A surface that mixes charged side chains with exposed hydrophobic ones sets a binder two tasks at once: it must cover the nonpolar groups, and it must compensate any charge that it strips of water. The site considered here, a largely helical face of holo-[acyl-carrier-protein] synthase from Candidatus Omnitrophota, is such a surface.

The target sequence is: MNNILGIGIDALSIPRFSAAVEKNSKKFFKKIFTAEEIEHGKTKKIISTHMAGKFAGKEAVKKALPEGALIGLKWRDIEILNNKDGKPYVILHGRARKLKEKYKVSEIFISISHTDDTAIANAVVIGG

The starting binder is a nanobody (VHH) with the sequence: EVQLVESGGGLVQAGGSLRLSCVASGIVIEFMELAWYRQPPGNERDWVATIMRDRTVYADSVKGRFTVSRDNAKNTLYLQMNSLEPEDTATYYCWDNVFEIWGQGTLVTVSS

In silico complex, binder last:
């Protein structure tokens, strides 16, 4: 199967995301990110930029999924990790993984970039 | 402490309009998924609408009549209800997907 099921893009302010994380309880961060994502972020020179990028990535993936699938979808169920070359990849958990099976998703491609104050992510969902 | 407080409910005649507010405290709503639900008398809670940062989805029963919006500066979620029908009578609740917190609800009564 080789069809594009959806495409998503997200852009967000790194300072505003960082402020929201700080103003919300520490539980907010753990509700959004998996333990592995948090551990990887700690190795980065600027953790706020890295984590904002991953949040934008999760949003882009949510937007690339069929509309009926995104209501109530948890950010933690869309895990974004990096391979040894630094390239991001997506692992789906929980309900997001069940949706992958339902819609016969074969691949999710993601790209994340940033400026000094903006994180941007793009996602393409392949399957059919 | 995280709280969601709904307000703006009341008695309104059929065909009328009403705007509900949900003020959040202890959380910053800008990056959250928020929703409106309603519970008609003697029934279960039904989903009404969900808002994400840049996208809103509505239940078929309210499409075209209800509009959800968010004011991040006021940390407030709104539900504009137009063309109200007696079937819209319910206690309306806001809900957040991150912390799974419910408000206490605000009663809307639509009379004929």
């Amino acid at each position: 199967m080789n069809n594009i099921l959806g495409i998503g893009i997200d852009a967000l302010s790194i300072p505003r995301f960082s402020a929201a994380v700080e103003k919300n309880s520490k539980k907010f961060f753990k509700k959004i990110f998996t333990a592995e994502e948090i551990e990887h972020g700690k190795t980065k020179k600027i953790i706020s930029t890295h984590m904002a990028g991953k949040f934008a990535g999760k949003e882009a993936v949510k937007k690339a999924l069929p509309e009926g699938a995104l209501i109530g979808l948890k950010w933690r169920d869309i895990e974004i990790l990096n391979n040894k070359d630094g390239k991001p990849y997506v692992i789906l958990h929980g309900r997001a993984r069940k949706l992958k099976e339902k819609y016969k998703v074969s691949e999710i491609f993601i790209s994340i970039s940033h400026t000094d104050d903006t994180a941007i992510a793009n996602a393409v969902v392949i399957g059919g | 402490e995280v709280q969601l407080v709904e307000s703006g409910g009341g008695l309104v005649q059929a065909g009328g309009s009403l705007r509900l507010s949900c003020v959040a405290s202890g959380i910053v709503i800008e990056f959250m998924e928020l929703a409106w639900y309603r519970q008609p008398p003697g029934n279960e809670r039904d989903w009404v609408a969900t808002i994400m940062r840049d996208r809103t989805v509505y239940a078929d029963s309210v499409k075209g009549r209800f509009t959800v919006s968010r004011d991040n500066a006021k940390n407030t979620l709104y539900l504009q209800m137009n063309s109200l029908e007696p079937e819209d009578t319910a206690t309306y609740y806001c809900w957040d997907n991150v912390f799974e917190i419910w408000g206490q609800g605000t009663l809307v009564t639509v009379s004929s």

All structures, and all effects on binding, are computed with a model rather than measured. Residues are numbered sequentially along each chain, not by an antibody scheme. Each candidate carries one or two swaps in the binder and is compared with its parent, the best design so far. Target residues are labelled as such, and all others belong to the binder.

The first candidate, p.Ile27Phe in CDR1, leaves predicted affinity essentially unchanged. Isoleucine only grazes target Asn24, and the larger ring does no more. The starting design remains the parent.

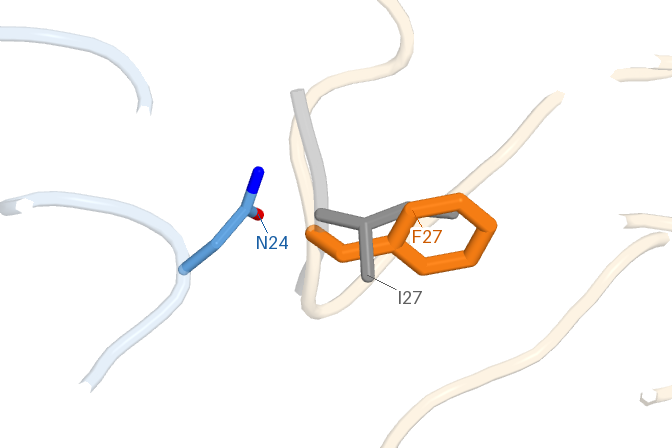
The p.Ile27Phe swap beside target Asn24, with the old side chain in gray, the new one in orange and the target in blue. These views use one predicted model apiece and draw its polar contacts as dashes; the text goes by what most predictions agree on, which may be fewer bonds.

In CDR2, p.Arg53Met is computed to be unfavorable. Arginine forms a salt bridge with target Asp10, hydrogen-bonds to the backbone of target Ala11 and rests against target Leu12. Methionine gives up these contacts and lies against target Glu59 instead. Having neither a charge nor a side-chain hydrogen-bond donor, it is probably a poor partner for this acidic patch.

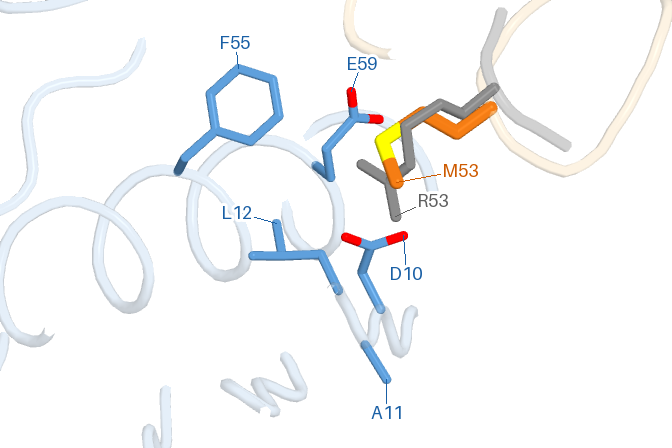
The p.Arg53Met swap among target Asp10, Ala11, Leu12 and Glu59.

The swap p.Ile27Val is predicted to be harmless but brings no gain. Valine skims target Asn24 as isoleucine does, while Met32 loses contact with target Phe28 at no evident cost. Since both larger and smaller hydrophobic residues are tolerated, position 27 appears to contribute little.

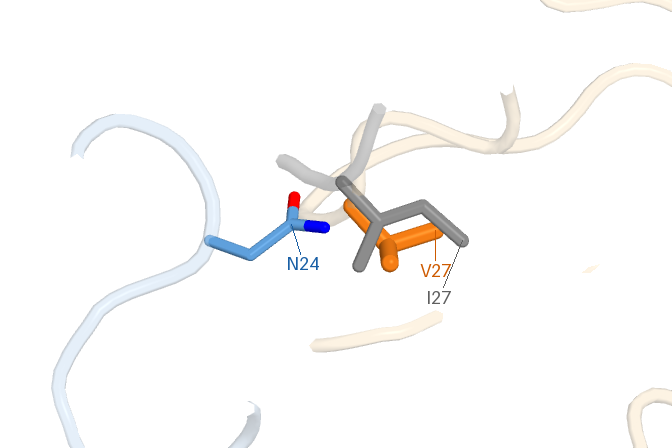
The p.Ile27Val swap next to target Asn24.

With p.Val57Tyr in CDR2, predicted affinity is higher. Valine reaches only target Glu67, whereas tyrosine also covers target Leu70 and Ile71. Nearby, Met52 shifts from target Leu70 to target Lys62. The gain plausibly comes from laying a broad ring over aliphatic side chains that valine is too short to shield. This candidate becomes the parent.

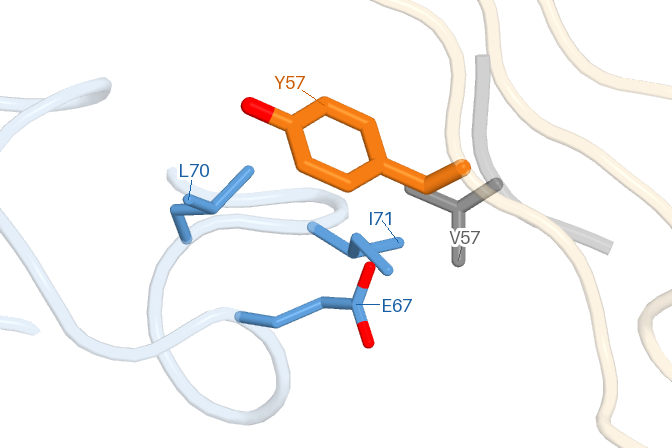
The p.Val57Tyr swap with target Glu67, Leu70 and Ile71.

Combining p.Tyr57Trp with p.Glu100Phe is predicted to destabilize the complex greatly. Tryptophan makes only glancing contact with target Glu67 and Ile71, and none with target Leu70. In CDR3, Phe100 forfeits the salt bridge to target Lys74 and finds no steady partner. Glu33 and Asn97 also lose contacts with target Gly72. Both swaps remove interactions, so the penalty cannot be assigned to either alone.

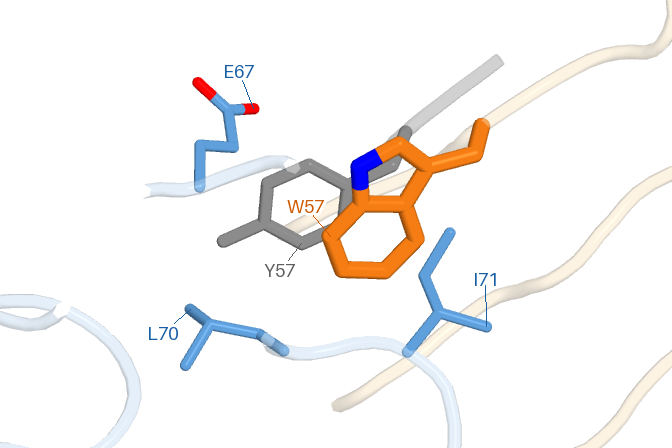
The p.Tyr57Trp swap with target Glu67, Leu70 and Ile71.

A candidate carrying p.Asn97Trp and p.Val98Phe in CDR3 is predicted to bind far worse. Asn97 hydrogen-bonds to target Leu73 and Lys74, whereas tryptophan merely lies against target Ile71 and Gly72. Phe98 keeps valine's contacts with target Phe28 and Ile32 and exchanges target Lys31 for target Trp75. Elsewhere, Phe31 loses target Leu12. Added bulk seems a poor substitute for hydrogen bonds to this loop, although the swaps are not separated here.

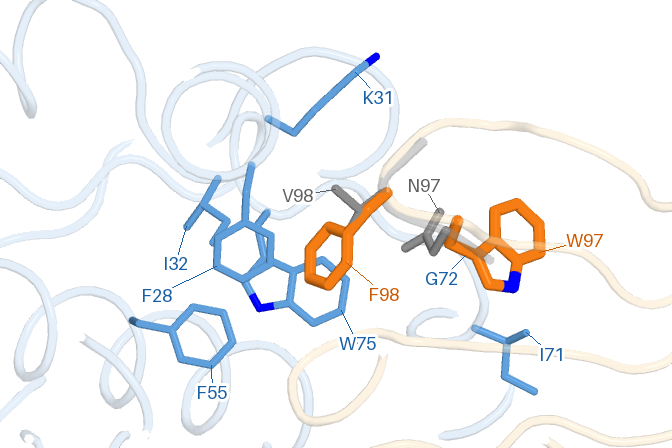
The p.Asn97Trp and p.Val98Phe swaps near target Phe28, Ile32, Ile71, Gly72 and Trp75.

The swap p.Arg53Tyr is computed to be neutral, and the parent is retained. Arginine's salt bridges, here to both target Asp10 and Glu59, disappear. Tyrosine, however, hydrogen-bonds to target Asp10 and the backbone of target Ala11, and its ring meets target Leu12, Phe55 and Glu59. Set beside methionine, this suggests that the charge is dispensable if hydrogen bonding and close packing are preserved.

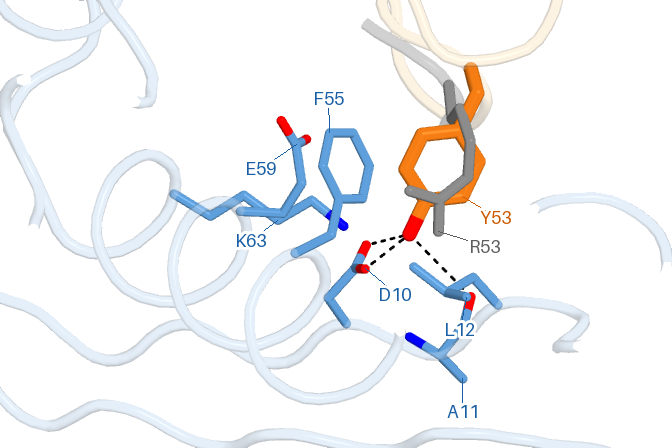
The p.Arg53Tyr swap among target Asp10, Ala11, Leu12, Phe55 and Glu59.

Predicted affinity is lower with p.Phe31Ser in CDR1. The phenyl ring occupies a mostly nonpolar patch formed by target Leu12, Arg16, Phe17, Ala20 and Phe55, while serine only brushes the last of these. New contacts made by Thr50, Met52 and Trp95 do not compensate. The likely cost is the hydrophobic surface that a small polar residue leaves uncovered.

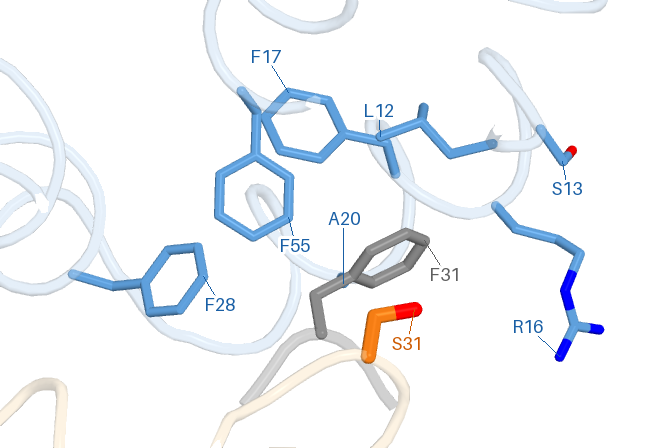
The p.Phe31Ser swap facing target Leu12, Arg16, Phe17, Ala20 and Phe55.

Together, p.Ile27Thr and p.Phe99Val are predicted to be harmful. Threonine gains a hydrogen bond to target Asn24, but valine abandons the phenyl ring's contacts with target Lys27 and Phe28 and scarcely reaches target Lys31. Tyr57 also loses target Glu67 and Ile71. Given the earlier tolerance at position 27, shortening residue 99 is the likelier cause, though threonine is not tested alone.

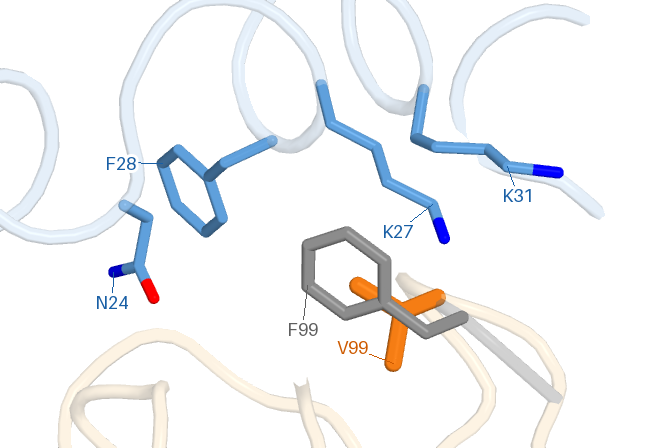
The p.Phe99Val swap near target Lys27, Phe28 and Lys31.

The pair p.Val28Glu and p.Met52Trp is computed to be unfavorable. Glu28 reproduces valine's contacts with target Ala20, Lys23 and Asn24. Tryptophan extends beyond methionine's contact with target Lys62 to reach target Glu59, Lys63 and Trp75, hydrogen-bonding to the glutamate. Meanwhile, Asp54 loses its salt bridge to target Lys63, and Phe31 loses target Leu12. The indole may displace its neighbors, but the contacts do not clearly explain the result.

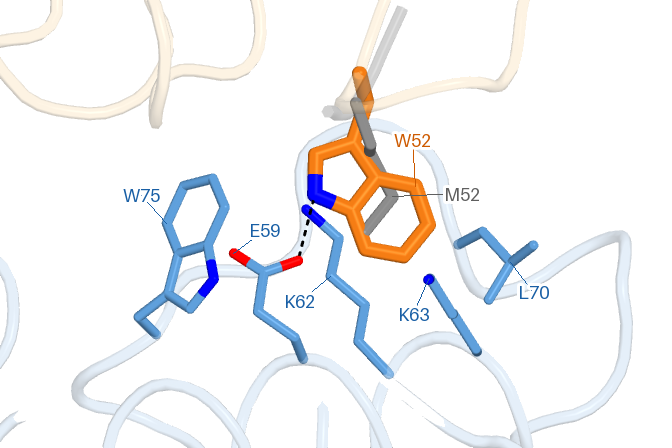
The p.Met52Trp swap among target Glu59, Lys62, Lys63 and Trp75.

The pair p.Arg55Ile and p.Phe99Met is predicted to stabilize the complex. Each new residue keeps its predecessor's partners: target Lys63 for Ile55, and target Lys27 and Phe28 for Met99. Glu33 trades its hydrogen bond to target Gly72 for one to target Trp75, and Met52 gains target Glu59 and Trp75. Removing a positive charge beside a lysine may help, as may a flexible chain with more reach than valine at position 99, but neither effect is isolated. Both swaps join Tyr57 in the new parent.

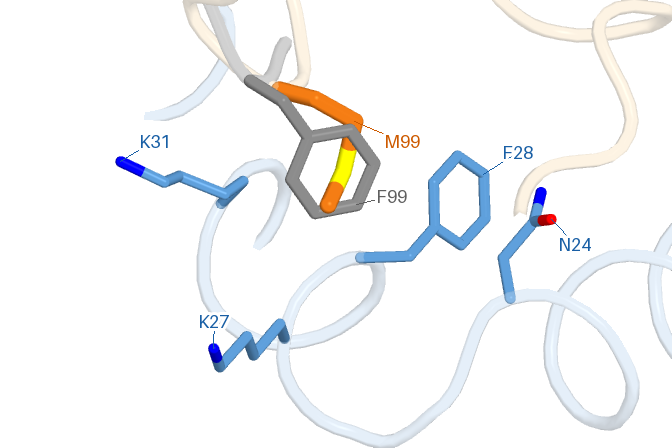
The p.Phe99Met swap near target Lys27 and Phe28.

A candidate with p.Ile27His and p.Phe31Val is predicted to bind worse. Histidine stays peripheral, just reaching target Lys23. Valine retains target Arg16, Ala20 and Phe55 but not target Leu12 or Phe17, and Arg53 loses its hold on target Ala11 and Leu12. The outcome agrees with the serine result in suggesting that position 31 needs a large side chain, although histidine may contribute.

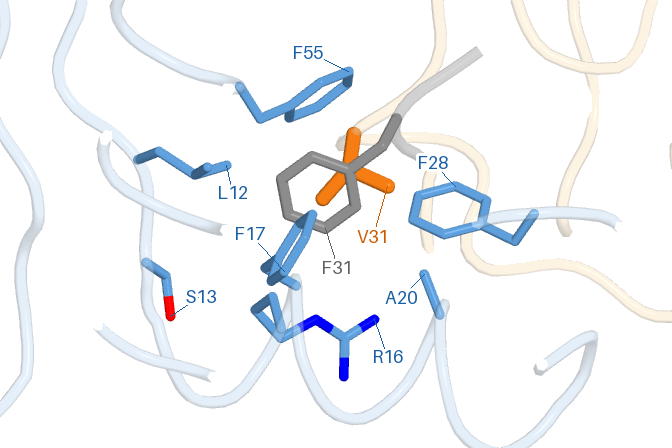
The p.Phe31Val swap facing target Leu12, Arg16, Phe17, Ala20 and Phe55.

Introducing p.Asp54Ser with p.Tyr58Glu makes no appreciable difference to predicted affinity. Aspartate pairs with target Lys63 but also sits near the like charges of target Asp10 and Glu59. Serine makes no lasting contact, so the lost attraction and lost repulsion may roughly cancel. Position 58 stays at the fringe of target Glu67, and neither swap is kept.

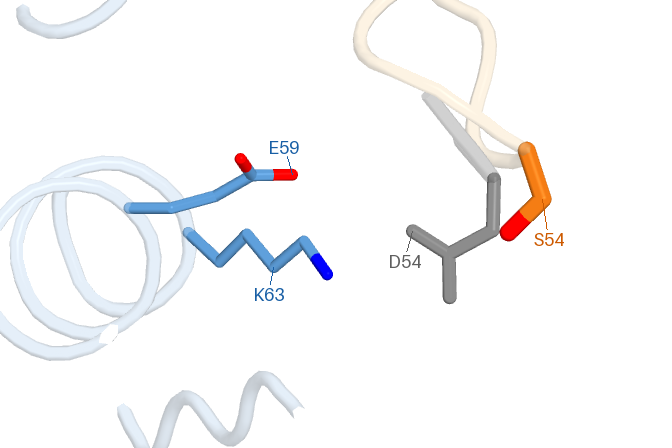
The p.Asp54Ser swap near target Glu59 and Lys63.

The swap p.Asn97Gln is predicted to be strongly harmful. Asparagine hydrogen-bonds to the backbone of target Leu73 and to target Lys74; glutamine loses both bonds and engages the backbone of target Gly72 instead. Glu33 also ceases to rest against target Trp75. Because the amide is unchanged and only a methylene is added, this loop appears to demand exact placement of the polar group.

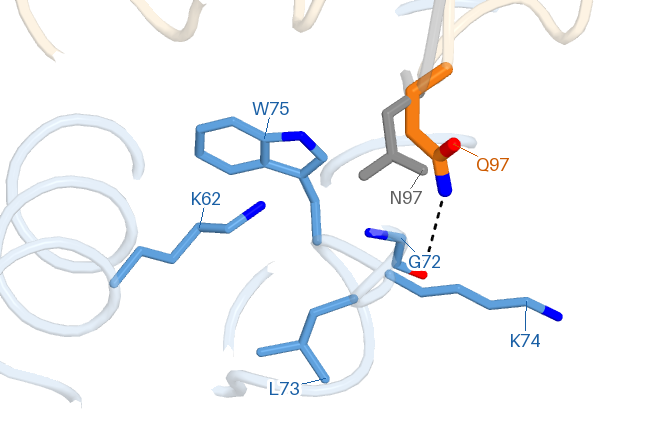
The p.Asn97Gln swap beside target Gly72, Leu73, Lys74 and Trp75.

With p.Tyr57Met and p.Glu100Leu, predicted affinity is much lower. Methionine keeps target Leu70 and Ile71 but loses target Glu67. Leucine cannot form the salt bridges that Glu100 makes in this parent with target Lys31 and Lys74, and Glu33 loses target Lys62 and Trp75. Both candidates lacking Glu100 thus fare very badly, which points to its charge, but both also replace Tyr57.

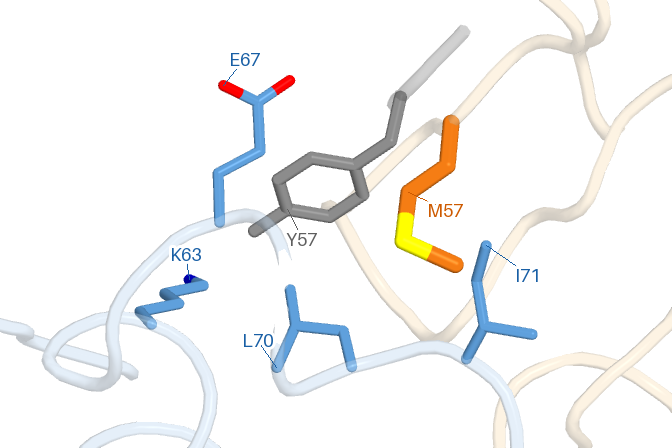
The p.Tyr57Met swap with target Glu67, Leu70 and Ile71.

Pairing p.Met32Phe with p.Tyr57Val is predicted to destabilize the complex. Where methionine meets target Asn24 and Phe28, Phe32 lies among target Phe17, Phe28, Ile32 and Phe55, yet Val28 loses its backbone hydrogen bond to target Asn24 and Phe31 loses target Leu12. Val57 retains only target Ile71. Reversing the earlier favorable swap probably accounts for some of the loss, leaving the effect of Phe32 unresolved.

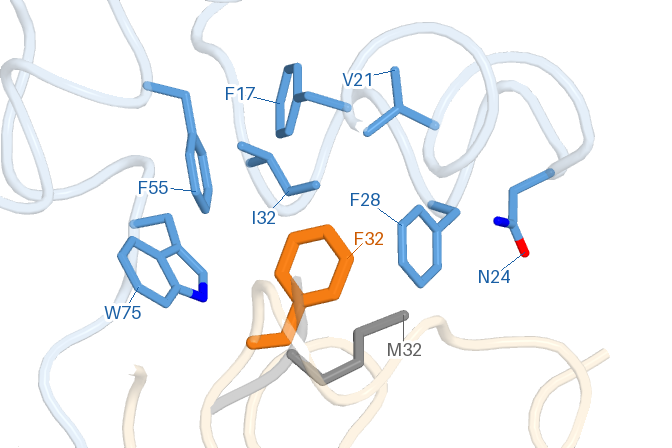
The p.Met32Phe swap among target Phe17, Asn24, Phe28, Ile32 and Phe55.

The best design overall carries p.Arg55Ile, p.Val57Tyr and p.Phe99Met. It is predicted to bind better than the starting nanobody, and its interface is modelled with confidence.

Its sequence is: EVQLVESGGGLVQAGGSLRLSCVASGIVIEFMELAWYRQPPGNERDWVATIMRDITYYADSVKGRFTVSRDNAKNTLYLQMNSLEPEDTATYYCWDNVMEIWGQGTLVTVSS

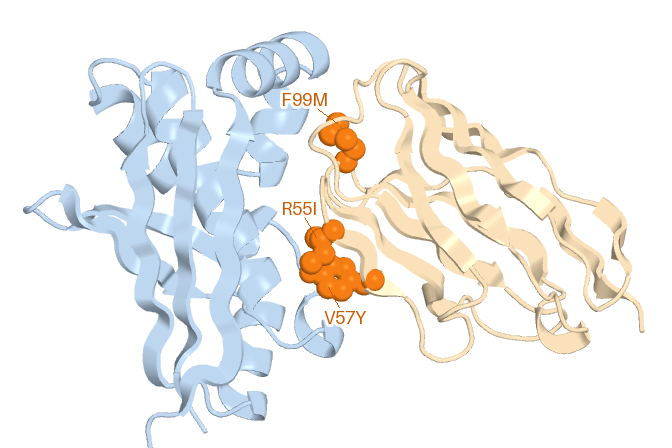
The final complex, with the target in pale blue, the binder in pale orange and the side chains that differ from the start as orange spheres.

Against this target, the predictions favor well-fitted hydrophobic cover joined to precisely placed polar groups. The cover comes from a large nonpolar residue such as Phe31 over target Leu12, Phe17 and Phe55, and from Tyr57 across target Glu67, Leu70 and Ile71. The polar anchors are Asn97 at target Leu73 and Lys74, and a long hydrogen-bond donor, arginine or tyrosine, at position 53 facing target Asp10 and Ala11. On the weaker evidence of paired swaps, the predictions also favor an acidic residue 100 between target Lys31 and Lys74, an uncharged Ile55 beside target Lys63, and a residue 99, such as methionine, long enough to reach target Lys27 and Phe28.

Positions 27, 54 and 58 appear permissive. The predictions argue against shrinking Phe31, lengthening Asn97 or removing the hydrogen bonds at position 53. They also give little support to bulk for its own sake, since every candidate that introduces tryptophan, always alongside another swap, is predicted to bind worse than its parent.